The starting design is a 126-residue nanobody, and it has no convincingly modelled way of sitting on its target, a PRC-barrel domain-containing protein from Pseudohalioglobus lutimaris. All structures and binding changes here are computed predictions, not experimental observations.

Target sequence: MYLMKKQQPVVTSITRARFPQKRKLLGLRGRQLGDVECCGIDLRSGEVKYIELTTPGQNIRIAWCRVGIDEPSGAFRLLGDAGYN

Starting nanobody: DVQLVESGGGLVQAGGSLRLSCAASGFTFSDYIMYWGRQAPGKGREWVSGINTNGTETAYASSVKGRFTISRDNAKNTLYLQMNNLKPEDTALYYCVKYGIRIVGGTFIGPTPSYWGQGTQVTVSS

Predicted complex (target, then binder):
Amino acid sequence: MYLMKKQQPVVTSITRARFPQKRKLLGLRGRQLGDVECCGIDLRSGEVKYIELTTPGQNIRIAWCRVGIDEPSGAFRLLGDAGYN
Amino acid sequence: DVQLVESGGGLVQAGGSLRLSCAASGFTFSDYIMYWGRQAPGKGREWVSGINTNGTETAYASSVKGRFTISRDNAKNTLYLQMNNLKPEDTALYYCVKYGIRIVGGTFIGPTPSYWGQGTQVTVSS
Repeated sequence: MYLMKKQQPVVTSITRARFPQKRKLLGLRGRQLGDVECCGIDLRSGEVKYIELTTPGQNIRIAWCRVGIDEPSGAFRLLGDAGYN
Repeated sequence: DVQLVESGGGLVQAGGSLRLSCAASGFTFSDYIMYWGRQAPGKGREWVSGINTNGTETAYASSVKGRFTISRDNAKNTLYLQMNNLKPEDTALYYCVKYGIRIVGGTFIGPTPSYWGQGTQVTVSS
């Protein structure tokens, strides 16, 4: 008889949504990092959890807590020390 | 005005079942992610289950997974929670919530106010 160690299930469910218009993502110093067209919304919290940055290879998910709005342009902007320049 | 009116609560013996309903009005029901929450006496609010706008994606707290089923009928503007195999620890005031995120045809339109119902009492006796 094979006994499996109990694992805590990952109870997450994300629903993806498009933004009405794509927005730029800016780095800390204002450099354009690319376009964002989609986000992921967590059904548990009802909050945006991430945005998707479009790249030639594969899209990159960026946690919503690391994203702000650039008031003059309306673009997304990385917050803190994300390392993108 | 947004209204969320819960019904279907009551007193039930452990192992029993109840089906809760939440009648929604005052907004376009099908545009919103909805959830059920509960609050037991002397405890904080607990998220129970959520459902996306068209009902194709659902999520559950680990304490209710396998026993509770969330669903919605957008034609009737009604959210449901089927509760099976009820336990004394499920005793709580159950309320439905309209999330403050509007989504139309898969497009995020923007934040809106969230609204809570008044709740319906579920009491599970041992």

Residues are numbered sequentially along each chain, not by an antibody scheme. Each design makes one swap in the nanobody and is compared with the parent, the best design up to that point.

We begin with Gly50Gln in CDR2, where the unsettled starting pose leaves the glycine with no contacts we can assign. Predicted affinity falls. The variant is no more securely placed, so contacts cannot explain the loss, and the glycine stays.

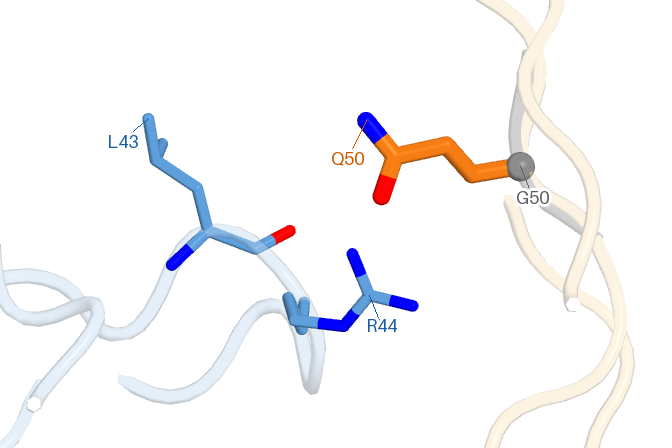
Gly50Gln near target Leu43 and Arg44, with the old binder laid onto the new pose; the old side chain is gray, the new one orange and the target's residues blue. The close-ups each come from a single predicted structure, whose polar contacts are dashed; some don't hold up in repeat predictions, and the text doesn't count them.

Gly50Phe puts an aromatic ring on the same glycine, still without known partners. This too is a predicted loss, and the pose remains uncertain. With both a polar and a hydrophobic replacement faring worse, the position may simply have little room.

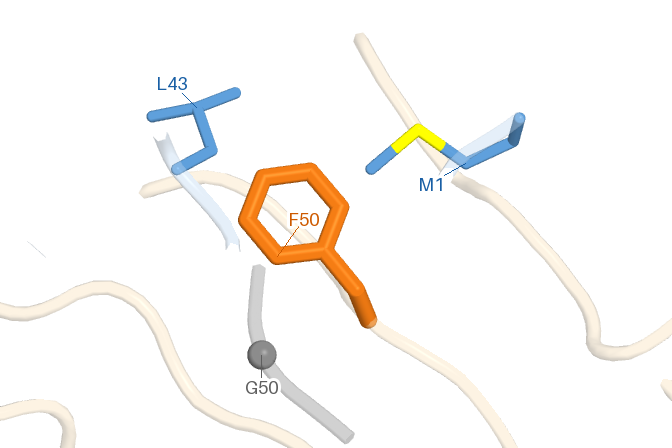
Gly50Phe, with target Met1 and Leu43.

In CDR3, Phe108Ile exchanges a ring with no assignable contacts for a smaller, branched side chain. Predicted affinity rises, and a defined pose emerges. Ile108 nestles against target Ala17, Phe19 and Ile41, while its backbone hydrogen-bonds to the backbone of target Arg18. Isoleucine probably fits this hydrophobic patch better than the ring does, letting the main chains come close enough to pair. This design becomes the parent.

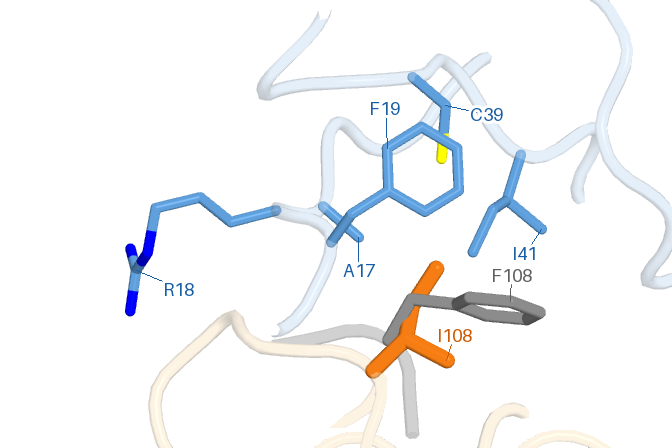
Phe108Ile among target Ala17, Arg18, Phe19, Cys39 and Ile41.

Tyr99Arg alters a CDR3 residue that hydrogen-bonds to the backbone of target Arg44 and Ser45 and lies against Ser45 and Gly46 in the same loop. The predicted loss is large, and the nanobody no longer docks reliably. A long, positively charged side chain may be unwelcome so near the target's own Arg44. The swap is dropped.

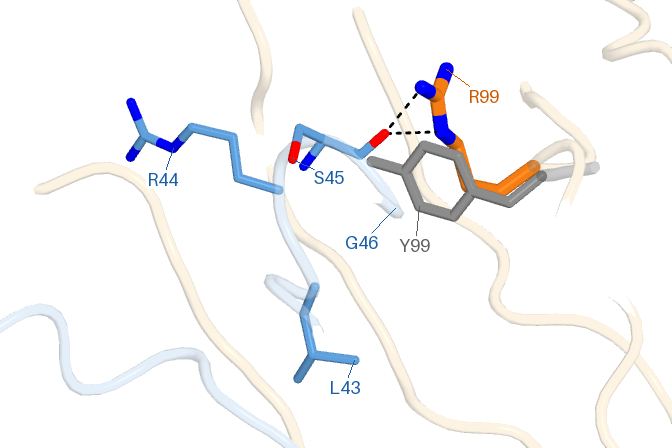
Tyr99Arg beside target Leu43, Arg44, Ser45 and Gly46.

Glu57Asp shortens a CDR2 side chain that touches target Thr15 and hydrogen-bonds to it. Predicted affinity increases. Asp57 keeps both interactions, while nearby the binder's Ala59 comes to rest on target Ser13 and its Thr58 gives up a backbone hydrogen bond to that serine. The shorter acid may hold the same partner with less flexibility and let CDR2 settle a little differently. Asp57 joins Ile108 in the parent.

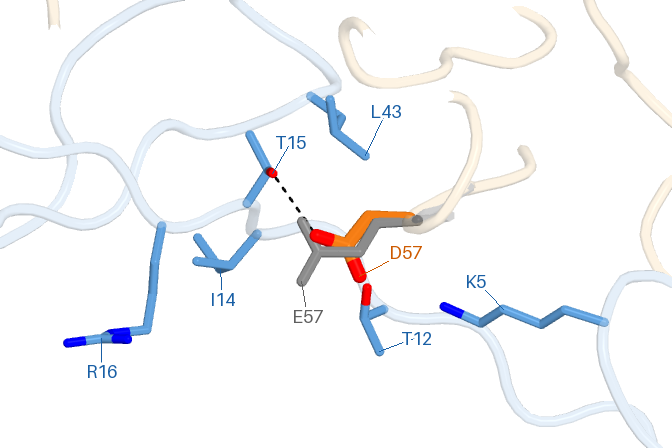
Glu57Asp near target Thr12, Ile14, Thr15, Arg16 and Leu43, with the old binder laid onto the new pose.

Next comes Tyr99Gln. In the current parent the tyrosine hydrogen-bonds to the backbone of target Leu43, Arg44 and Ser45, and leans on Leu43, Ser45 and Gly46. The result is a predicted gain. Gln99 retains the backbone bonds to Leu43 and Arg44 and the contact with Gly46. Since it does better while touching less, the likely advantage is that a slimmer, neutral side chain fits more comfortably against this loop. Gln99 is carried forward.

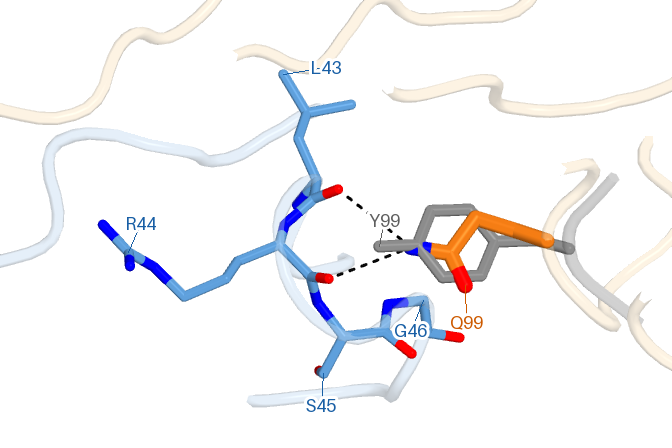
Tyr99Gln beside the target loop of Leu43, Arg44, Ser45 and Gly46.

Thr107Trp replaces a CDR3 threonine that hydrogen-bonds to target Arg18 and rests against Pro20. Predicted affinity falls sharply. The tryptophan spreads over target Arg18, Phe19 and Pro20, but the hydrogen bond is gone. Its bulk may strain the loop right beside the binder's Ile108, outweighing the extra surface it covers. The parent keeps its threonine.

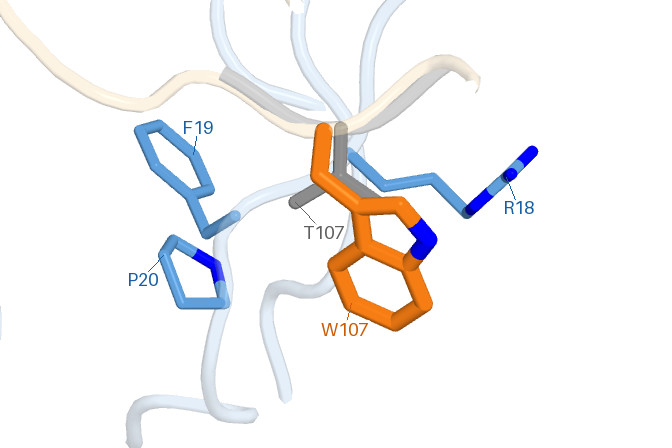
Thr107Trp, with target Arg18, Phe19 and Pro20.

With Gln99Leu, we remove the amide that bonds to the backbone of target Leu43 and Arg44, from a residue that also touches Gly46. Predicted affinity is essentially unchanged. Leu99 lies against target Arg44 and Ser45, and the binder's Ile108 picks up a contact with target Arg18. Packing can apparently stand in for the hydrogen bonds, so moderate size and lack of charge may be what matter here. The parent retains Gln99.

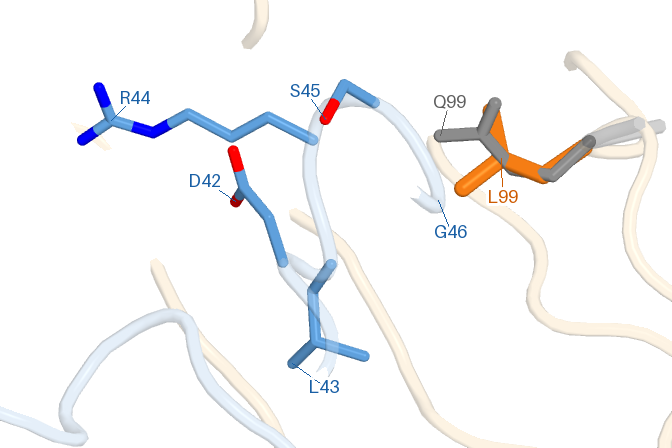
Gln99Leu alongside the target segment from Asp42 to Gly46.

Back in CDR2, Asn52Leu changes a residue that sits against target Thr15 and hydrogen-bonds to it. A large predicted loss follows, and the pose becomes uncertain. Leucine is close to asparagine in size but its side chain cannot hydrogen-bond, which suggests that this polar contact helps locate CDR2. Asn52 stays.

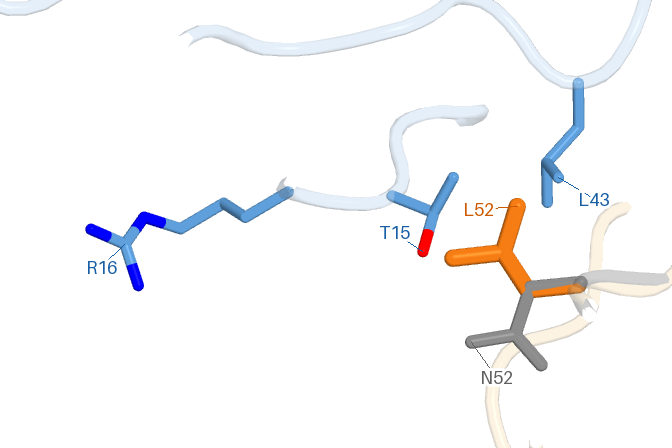
Asn52Leu near target Thr15, Arg16 and Leu43, with the variant laid onto the earlier design's pose.

Thr107Ile revisits the threonine that bonds to target Arg18 and touches Pro20. Predicted affinity holds about level. Ile107 contacts both target residues without the hydrogen bond, and the binder's Ile101 settles against target Gly46. The bond therefore looks dispensable, and tryptophan's trouble was more likely its size, since isoleucine shares threonine's compact, branched shape. The parent is unchanged.

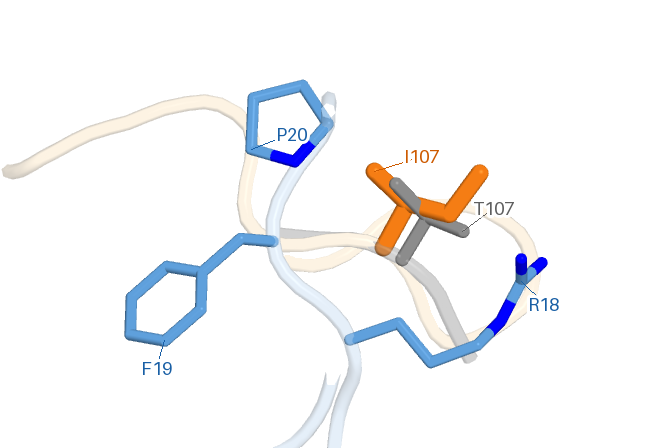
Thr107Ile, with target Arg18, Phe19 and Pro20.

Asp57Leu puts a hydrocarbon in place of the acid that touches and hydrogen-bonds to target Thr15. Predicted affinity decreases steeply. Leu57 meets target Thr15 and Leu43, and the binder's Ile101 gains contact with target Ile41, but neither position 57 nor the binder's Asn52 now bonds to Thr15. The swap seems to undo a small polar network that added hydrophobic contact cannot replace. Asp57 remains.

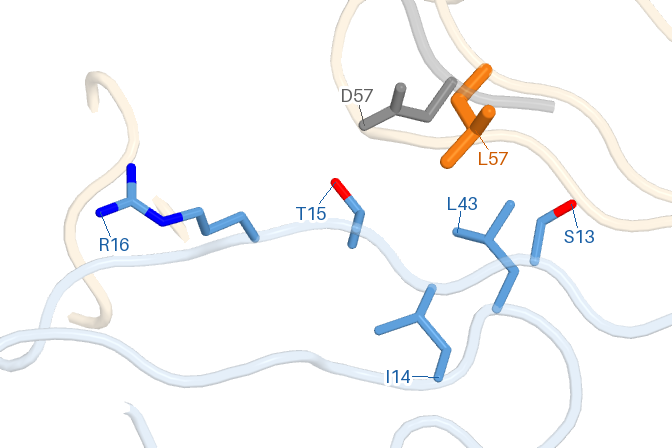
Asp57Leu, with target Ser13, Ile14, Thr15, Arg16 and Leu43.

Ile51Pro involves a CDR2 residue that only grazes target Leu43. The predicted loss is large. The nanobody takes up a different pose, with Pro51 just brushing target Cys65. Proline restricts the backbone and lacks an amide hydrogen, so it probably distorts the strand leading into the binder's Asn52. The swap is discarded.

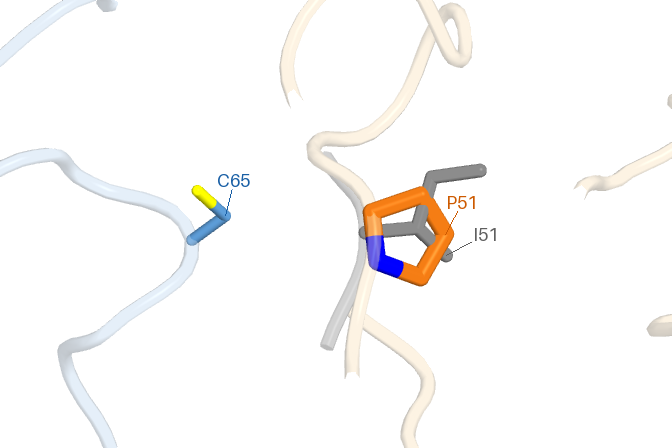
Ile51Pro and target Cys65, with the old binder laid onto the new pose.

Gly105Ala adds a methyl group to a CDR3 residue whose backbone hydrogen-bonds to target Arg18. There is no appreciable predicted gain or loss. Ala105 makes the same bond, as one might expect of a main-chain interaction when the added group finds room. The parent keeps the glycine.

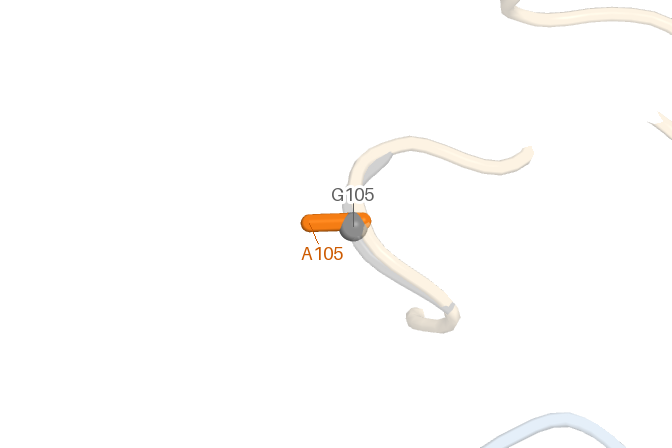
Gly105Ala, with no target residue close enough to be drawn.

Ala59Ile enlarges a CDR2 side chain that rests on target Ser13 and Leu43. Predicted affinity falls a long way, and no dependable pose survives. The alanine's methyl probably fills the available space already, so a branched side chain would push the surfaces apart. Ala59 is retained.

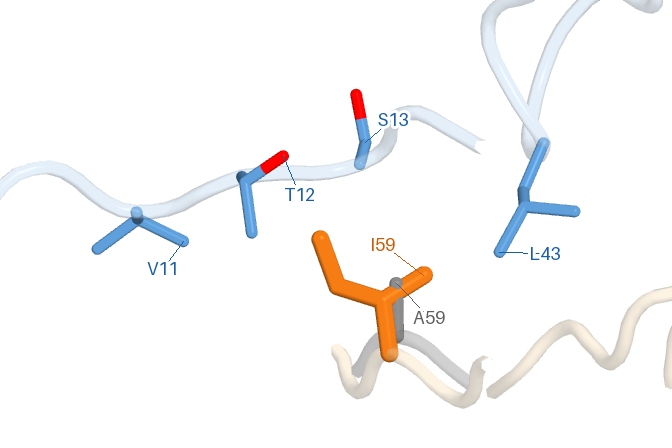
Ala59Ile, with target Val11, Thr12, Ser13 and Leu43.

Ile101Gly strips the side chain from a CDR3 residue in only light contact with target Ile41 and Gly46. This brings a large predicted loss and leaves the docking unresolved. Such faint contacts hardly account for it; the isoleucine may instead support the shape of CDR3, which glycine would leave hollow and more flexible. It stays in the parent.

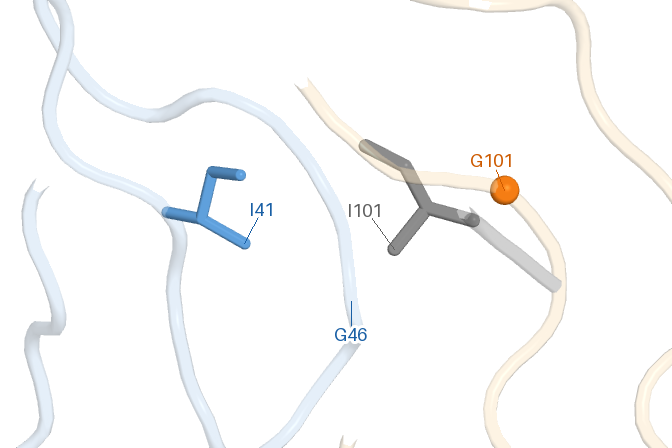
Ile101Gly near target Ile41 and Gly46, with the variant laid onto the earlier design's pose.

Tyr35Phe removes the hydroxyl from a CDR1 ring that just reaches target Arg44. Predicted affinity scarcely moves. Phe35 makes the same glancing contact, and the binder's Ile108 adds one with target Arg18. The hydroxyl seems to contribute little, and the parent continues with tyrosine.

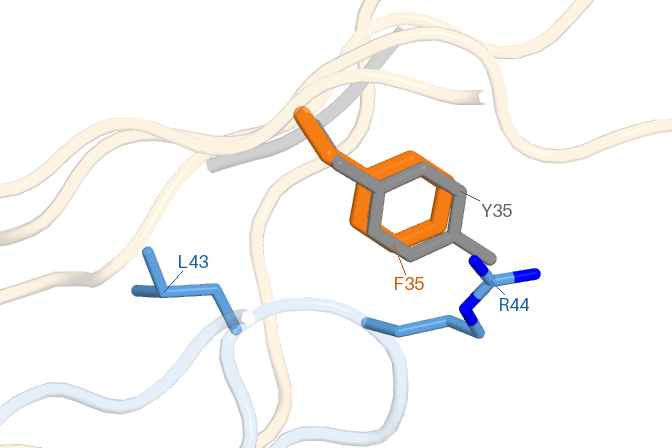
Tyr35Phe beside target Leu43 and Arg44.

Gly50Leu returns to the CDR2 glycine, which in the present parent lies at the edge of contact with target Leu43. Predicted affinity decreases greatly, and the pose is no longer well defined. Together with glutamine and phenylalanine in the starting design, this suggests that the absence of a side chain leaves room for the target's Leu43. Gly50 is kept.

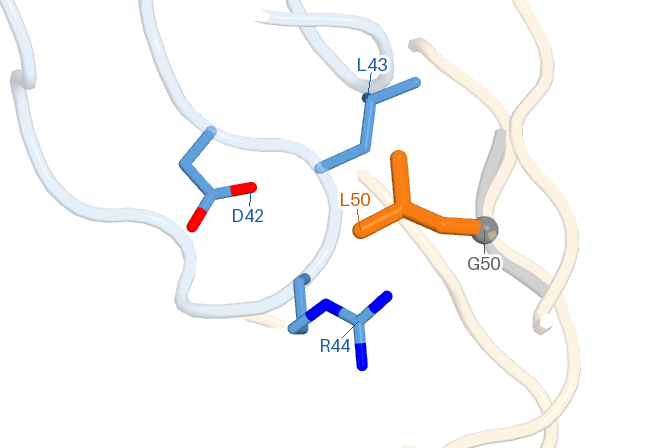
Gly50Leu near target Asp42, Leu43 and Arg44, with the variant laid onto the earlier design's pose.

Ile101Ser puts a small polar group where the isoleucine skims target Ile41 and Gly46. The outcome is a large predicted loss. Ser101 hydrogen-bonds to the backbone of target Gly46, and the binder's Gln99 and Ile103 gain contacts with target Ser45 and Ile41 respectively, but its Ile108 loses touch with target Ala17. As with glycine, removing hydrophobic bulk probably disturbs CDR3, and a new hydrogen bond does not make up for it. The swap is not kept.

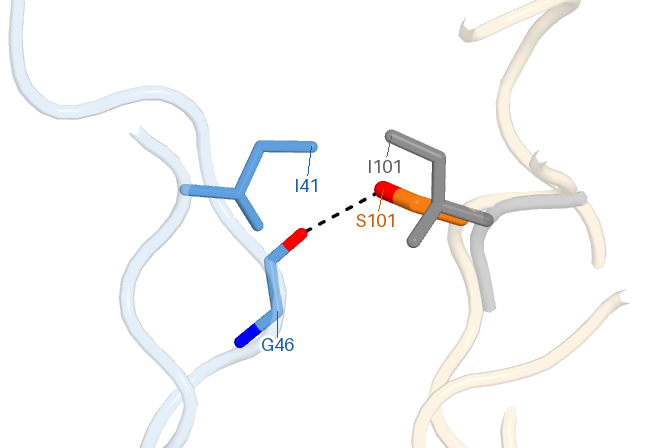
Ile101Ser, with target Ile41 and Gly46.

The best design overall thus carries Phe108Ile, Glu57Asp and Tyr99Gln. Its predicted affinity is far higher than that of the start, although the modelled interface is only moderately certain.

Final nanobody: DVQLVESGGGLVQAGGSLRLSCAASGFTFSDYIMYWGRQAPGKGREWVSGINTNGTDTAYASSVKGRFTISRDNAKNTLYLQMNNLKPEDTALYYCVKQGIRIVGGTIIGPTPSYWGQGTQVTVSS

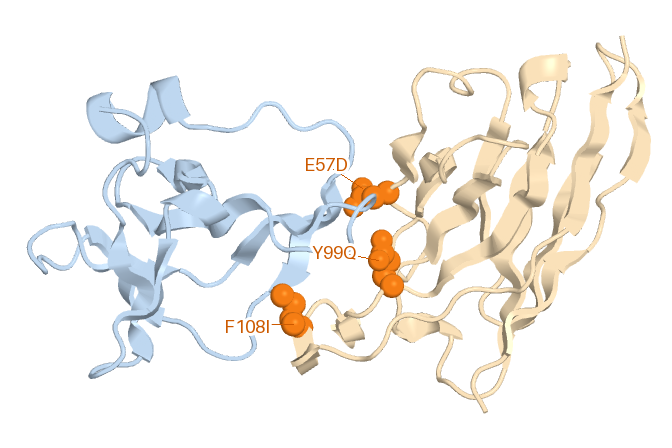
The whole final complex, with the target pale blue, the binder pale orange and the side chains that differ from the start as orange spheres.

On this target, the predictions favor a binder that grips the stretch from Ser13 to Pro20 together with the Leu43 to Gly46 loop. In CDR3, isoleucine suits position 108 better than phenylalanine, covering target Ala17, Phe19 and Ile41, while the backbones of binder residues 105, 106 and 108 bond to target Arg18. Position 107 takes a compact branched residue, threonine or isoleucine, and position 99 a neutral, medium-sized one, glutamine or leucine. Position 101 appears to need hydrophobic bulk despite its light contact. In CDR2, the predictions favor short polar side chains, Asn52 and Asp57, bonding to target Thr15, with tiny residues at 50 and 59 near target Leu43. The binder's Ile33 and framework Trp47 also meet target Leu43 and Arg44 respectively, though neither was varied.

The predictions argue against bulk at binder positions 50 and 59, tryptophan at 107, arginine at 99, proline at 51, leucine at 52 or 57, and glycine or serine at 101. Across these designs, they favor a side chain that fits its space over one that merely adds contacts.